# Mutations in a nanobody designed against an HMA domain-containing protein

The target was the HMA domain-containing protein of Bacteroides graminisolvens.

Target sequence: MKKVFLMLTIVAFSSVVVNAQSHVGHHATTTQKAKTSSTHAMLGVQGNCDMCKARNEKAALGVKGVSSAMWEAKDQKLHVNYNASVTNLSAISKAIAKVGHDTEKDKAIPEVYKALPGCCKYKK

Starting nanobody, numbered sequentially: QVQLVESGGGLVQAGGSLRLSCAVSGRTFSDLDLGWFRQAPGKEREFVATIFSVADITLYADSVKGRFTISRDTAKNMVFLQMNSLKIEDTALYYCAVFRPEPRSGGSQGSYYIYWGQGTQVTVSS

Here is the predicted structure of the unmutated complex.
Amino acid sequence: MKKVFLMLTIVAFSSVVVNAQSHVGHHATTTQKAKTSSTHAMLGVQGNCDMCKARNEKAALGVKGVSSAMWEAKDQKLHVNYNASVTNLSAISKAIAKVGHDTEKDKAIPEVYKALPGCCKYKK
Amino acid sequence: QVQLVESGGGLVQAGGSLRLSCAVSGRTFSDLDLGWFRQAPGKEREFVATIFSVADITLYADSVKGRFTISRDTAKNMVFLQMNSLKIEDTALYYCAVFRPEPRSGGSQGSYYIYWGQGTQVTVSS
């Protein structure tokens, strides 16, 4: 009799455990976002050095909906993951161009490019 | 339409400090790319500093790097320029500025333009 009621008490404990898990489950929101909404893309972005890498990645990560960004001088590419219901590659490209780096889609404002550190002057 | 009102200019001795302020109105402040330019008599207007809406990334002209700091207060719709270790060559009319994309282009071809305030005079004496 008590062993058969373990199924009923398991349901009741599941309710209590679910309540405790729902308080700890604030982490589940982060997990859901990581699982369901990521679009991977590459964008051509000009630059020379580690300062360019830092600036390009920071600008991309500053766009709402971007979860990761990696730029390498070797291939002149930004690898980015983003939530396509929040942003798009064009918005990411514009953010990078506004901080002084030409992309395959958008050109930097001449005055901003001129203000870049010397090692970041990729135009001859 | 964006309005820019600079303040905080004045006369200061070389080696001294001054803080410029710019009140920004007419648009959502957090979306703006903001900066400071300056013009000495008989010279072209030159870039000083900028703070971008994206991640608060900053840029400085080489001539002011390490001495000047740009910042903003989004709650107050203010942008600031803290100027330390002032030199005689920093004497200029200082303009608050907003970077704006051209409305039709949306900025896709780098079609941006810059709006300026009226400026505030900074005079550095020996």

All structures and outcomes were computed rather than measured, with each mutation judged by how a prediction model scored the interface.

(1) The first variant, L59→T in CDR2 with Y112→F in CDR3, was far inferior by the score to the starting template. Binder L59 had rested against target L116, and binder Y112 against target I109. The variant could not be placed reliably on the target, leaving the cause unclear, and the template was kept.

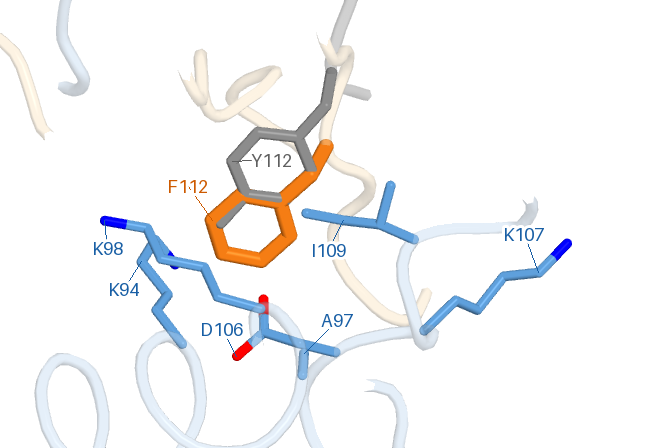
Y112→F near target K94, K98 and I109, with the old side chain in gray, the new one in orange and target residues in blue. Each close-up shows one of several predicted models, with close polar atoms joined by dashes; some don't hold up in repeat predictions, and the text doesn't count them.

(2) Combining F52→M in CDR2 with Y112→F was predicted to boost binding. Binder F52 had touched target K98, V99 and V112, whereas methionine kept only K98. Binder F112 retained target I109 and added K94 and K98, plausibly because a ring without a hydroxyl suited the nonpolar stems of these lysines. Binder F37 and F99 also gained contacts, with target E111 and I109 respectively. Neither mutation could be credited alone, and both entered the template.

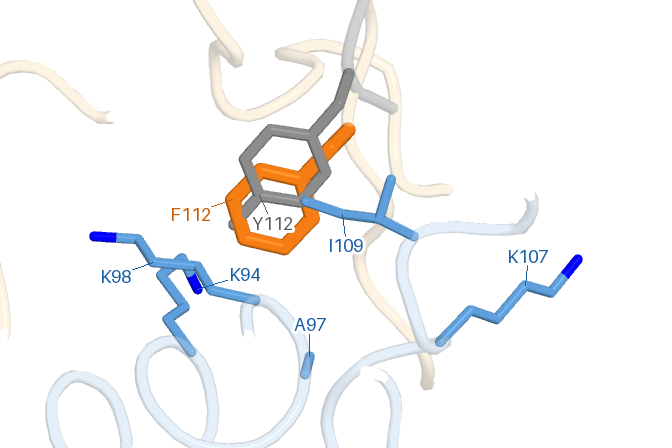
Y112→F with target K94, K98 and I109.

(3) F99→Y in CDR3 was predicted to diminish binding and was dropped. Both rings lay against target I109, so the contacts did not explain the loss. A hydroxyl may have been unfavorable beside this nonpolar side chain.

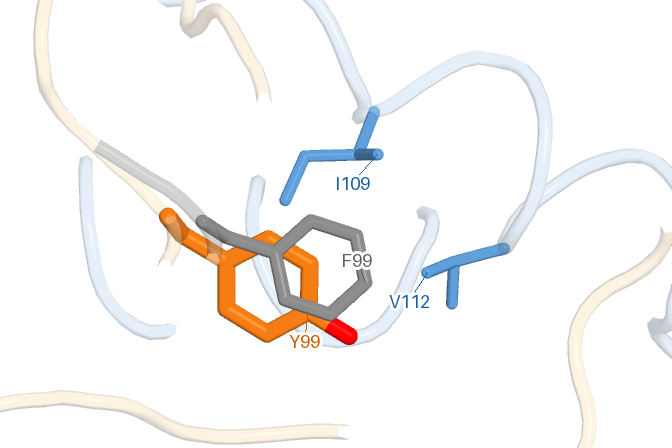
F99→Y beside target I109 and V112.

(4) A variant carrying M52→R and F112→E was predicted to bind far more weakly. In the template, both binder residues touched target K98, and F112 also reached K94 and I109. No reliable complex emerged. Placing charges at two nonpolar contacts was a possible cause, even though glutamate might have seemed a match for the lysines.

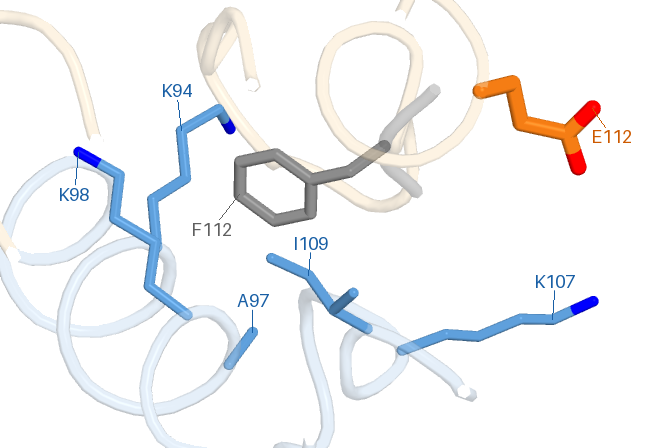
F112→E, overlaid on the template's pose, near target K94, K98 and I109.

(5) By the score, Q109→E in CDR3 was far inferior. Binder Q109 had hydrogen-bonded to the backbone of target T103 and lain along K105, D106 and K107. Glutamate made no stable contact, and the neighboring binder G110 lost its backbone hydrogen bond to target K107. Despite the nearby lysines, a negative charge appeared unsuitable, perhaps because of target D106 or the cost of shedding water.

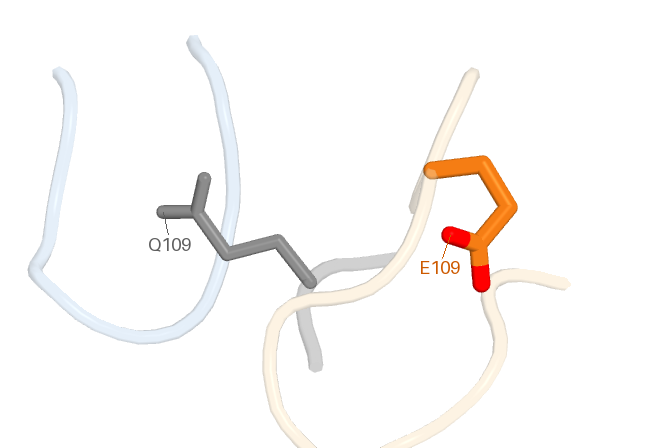
Q109→E, with the old binder overlaid on the new pose and no target residue close enough to draw.

(6) F112→M sharply diminished predicted binding. Methionine still reached target I109 but lost K94 and K98, and binder Q109 came away from target T103, K105 and K107. Nonpolar character alone was apparently insufficient: the broad ring seemed to bridge the target's helix and loop, supporting nearby CDR3 contacts.

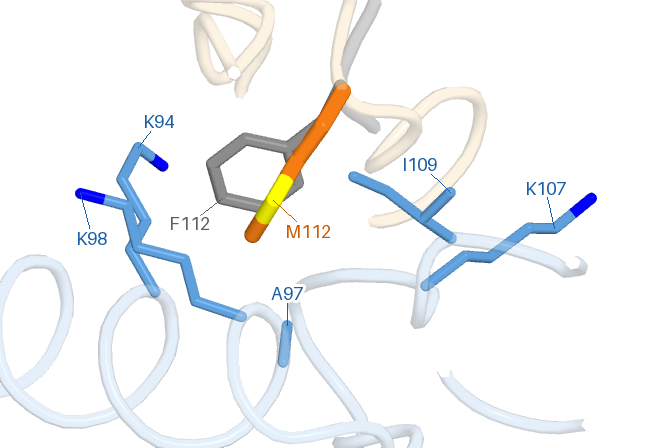
F112→M with target K94, K98 and I109.

(7) D33→L in CDR1, together with F99→D, gave a variant far inferior by the score. Binder D33 had formed a salt bridge with target K98, which leucine only grazed. Binder D99 formed a replacement bridge to K98 but gave up the phenylalanine's contact with target I109. Relocating the charge evidently did not compensate, although the two effects could not be separated.

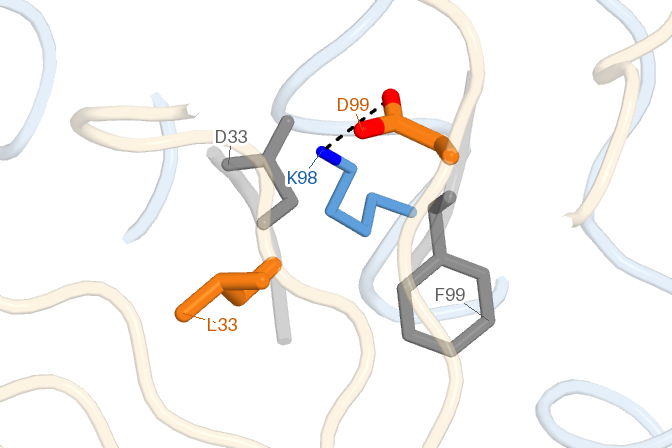
D33→L and F99→D near target K98, with the old binder overlaid on the new pose.

(8) With V54→P in CDR2, the nanobody was predicted to bind much more tightly. Valine had touched target A59, G62, V63 and A95, while proline kept only G62 and V63. However, binder S53 gained hydrogen bonds to target K98, including one through the backbone, and binder M52 reached target V99 as binder L59 left it. Proline restricts backbone rotation and probably held the loop in a shape suited to these bonds. This variant became the template.

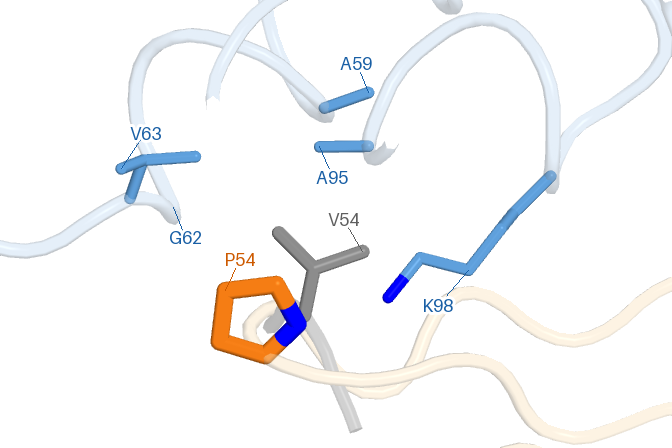
V54→P with target A59, G62, V63, A95 and K98.

(9) The pair M52→I and S108→K was predicted to weaken binding greatly. Isoleucine retained the contacts with target K98 and V99, but binder S53 lost its hydrogen bonds to K98 and binder P54 left target V63. In CDR3, S108 had made no lasting contact, and lysine merely brushed target K105. The branched isoleucine may have distorted CDR2, or the added charge may have been repelled by the target's lysines.

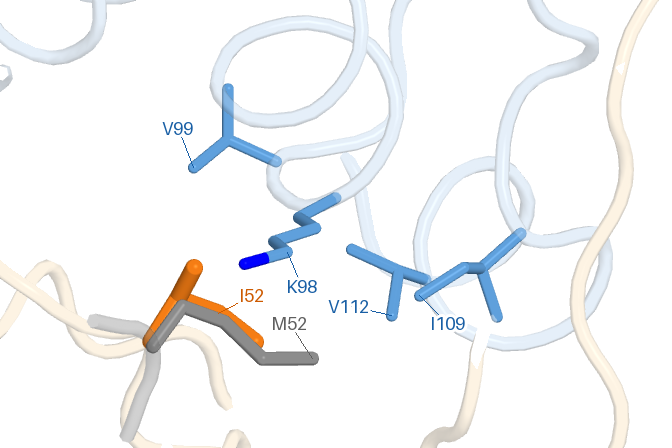
M52→I with target K98, V99, I109 and V112.

(10) L59→T with Q109→L was superior by the score. Threonine kept target V112 and A115 but lost L116. Binder L109 stayed against target K105 and K107, presumably along their hydrocarbon stems, without glutamine's D106 contact or hydrogen bond to T103, so that bond was dispensable here. Binder F47 also gained target E111. Both mutations joined the template, their individual contributions unresolved. L59→T and Y112→F, unfavorable together in variant 1, now coexisted, suggesting that their effects depended on the surrounding sequence.

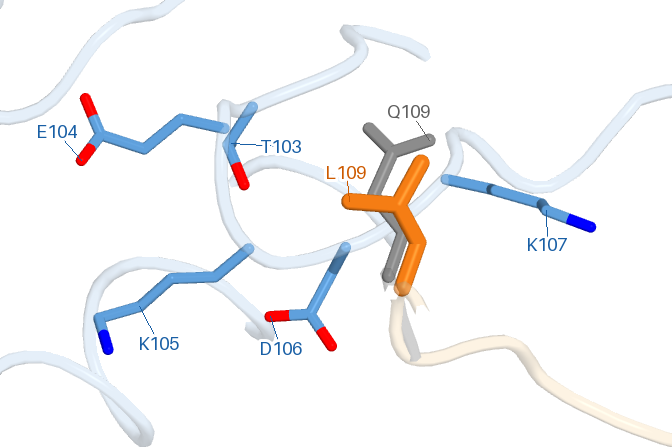
Q109→L along target T103, K105, D106 and K107.

(11) Weaker binding was predicted for G110→L in CDR3. The glycine backbone had hydrogen-bonded to the backbones of target K105 and K107, whereas leucine held no lasting contact. Binder L109 lost target K107 and binder P101 lost target K94, although binder T59 gained a hydrogen bond to target R55. Glycine's small size and flexibility probably allowed the two backbones to pair.

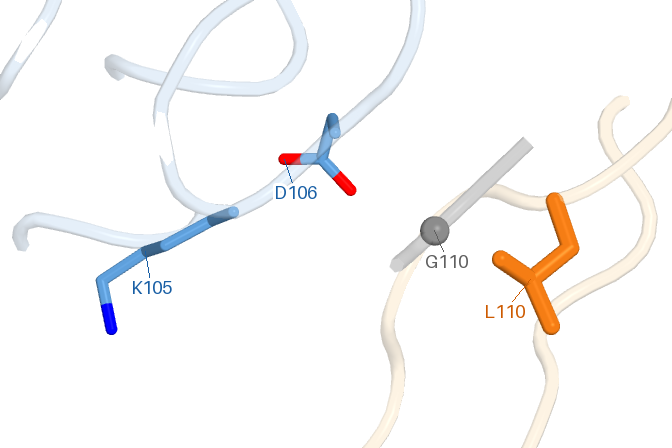
G110→L near target K105 and D106.

(12) The variant with T50→P in CDR2 and I114→L in CDR3 was markedly inferior by the score. Proline pressed against target V112, which threonine had only skimmed, while leucine lost isoleucine's marginal contact with target E111. The nanobody shifted, separating binder F37, P54 and T59 from target E111, V63 and V112, respectively. Proline may have disturbed the strand leading into CDR2, but it was not tested alone.

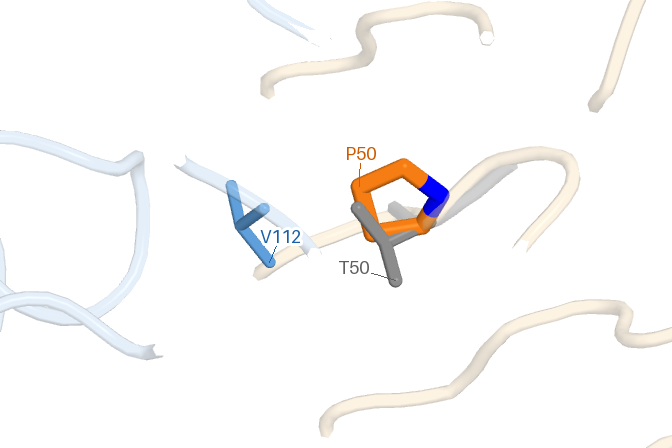
T50→P beside target V112, with the old binder overlaid on the new pose.

(13) P54→L combined with F99→L was predicted to diminish binding severely. Binder L99 still met target I109, but binder L54 scarcely reached target G62 and V63. The S53 hydrogen bonds to target K98 and the M52 contact with target V99, all gained with proline, disappeared. A new salt bridge between binder E44 and target K114 did not compensate. This fitted a loop-shaping role for proline, though F99→L may also have contributed.

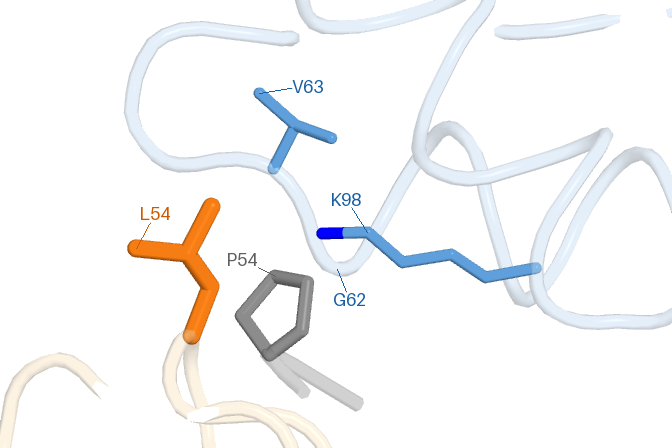
P54→L with target G62, V63 and K98.

(14) Introducing F99→W and F112→L led to much weaker predicted binding, with no dependable model of the complex. Both binder phenylalanines had contacted target I109, and F112 also K94 and K98. Tryptophan may have been too bulky, or leucine, like methionine earlier, may have failed to replace the flat ring.

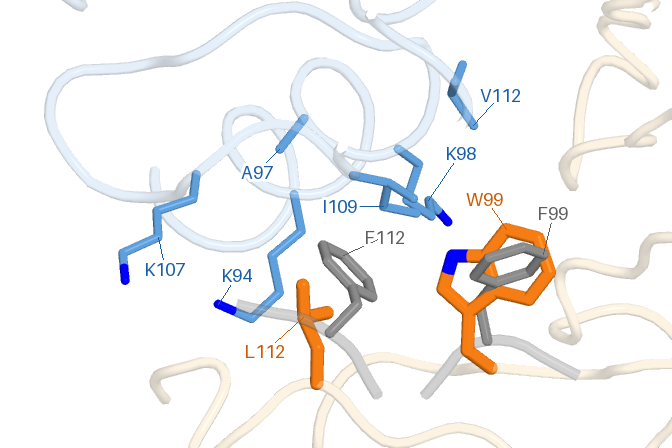
F99→W and F112→L, overlaid on the template's pose, near target K94, K98, I109 and V112.

(15) S111→L in CDR3 was far inferior by the score. Serine had lightly touched target D106 and K107, whereas leucine settled against target I109 and E111 in a shifted pose. Binder residues 57 to 59 gained contacts with target R55, but binder F37, M52 and F99 lost target E111, K98 and I109, respectively. The larger side chain seemed to win its contacts by displacing established ones.

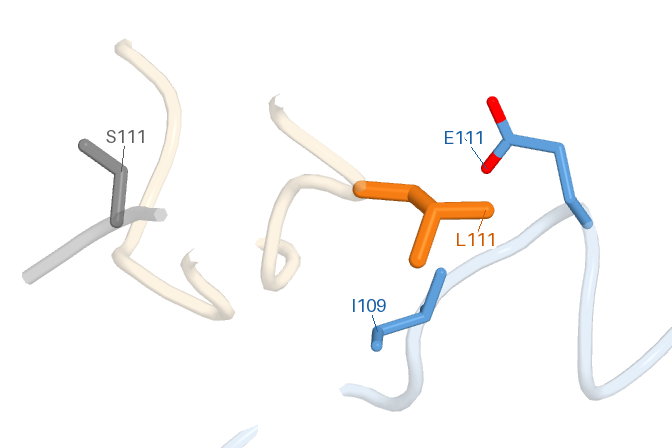
S111→L with target I109 and E111, with the old binder overlaid on the new pose.

(16) I57→F in CDR2 was predicted to reduce binding substantially. The ring kept target K58 and V99 but lost A59. Binder M52, P54 and T59 also lost target V99, G62 and A115, respectively, suggesting that phenylalanine was too large to let CDR2 sit closely against the helices.

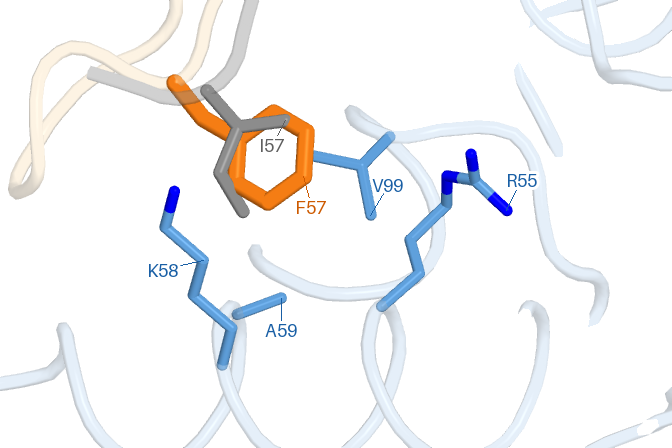
I57→F with target R55, K58, A59 and V99.

Variant 10 was the best overall and far superior by the score to the starting nanobody. It carried F52→M, V54→P, L59→T, Q109→L and Y112→F, and its interface was predicted with confidence.

Final sequence: QVQLVESGGGLVQAGGSLRLSCAVSGRTFSDLDLGWFRQAPGKEREFVATIMSPADITTYADSVKGRFTISRDTAKNMVFLQMNSLKIEDTALYYCAVFRPEPRSGGSLGSFYIYWGQGTQVTVSS

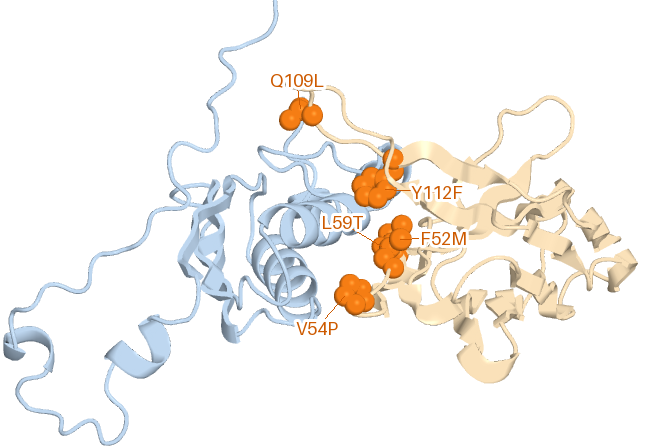
The final complex, with the target in pale blue, the binder in pale orange and side chains that differ from the start as orange spheres.

The predictions favored a binder that surrounded target K98, with a salt bridge from D33, hydrogen bonds from S53 and nonpolar contacts from M52 and F112. In CDR2, they favored proline at 54 against target G62 and V63, the clearest single gain, and the compact I57 against target K58, A59 and V99. Binder F37, F47 and T59 covered the target helix bearing E111, V112 and A115. In CDR3, the preferred residues were phenylalanines at 99 and 112 against target I109, an uncharged residue at 109 along target K105 and K107, and glycine at 110 for backbone pairing.

The predictions disfavored larger side chains at binder positions 57, 110 and 111, a hydroxyl on F99, methionine at 112 and glutamate at 109. Although the site was rich in lysines, no variant that introduced an acidic residue improved the score. Preserving loop shape and existing contacts appeared to matter more than adding charge or bulk.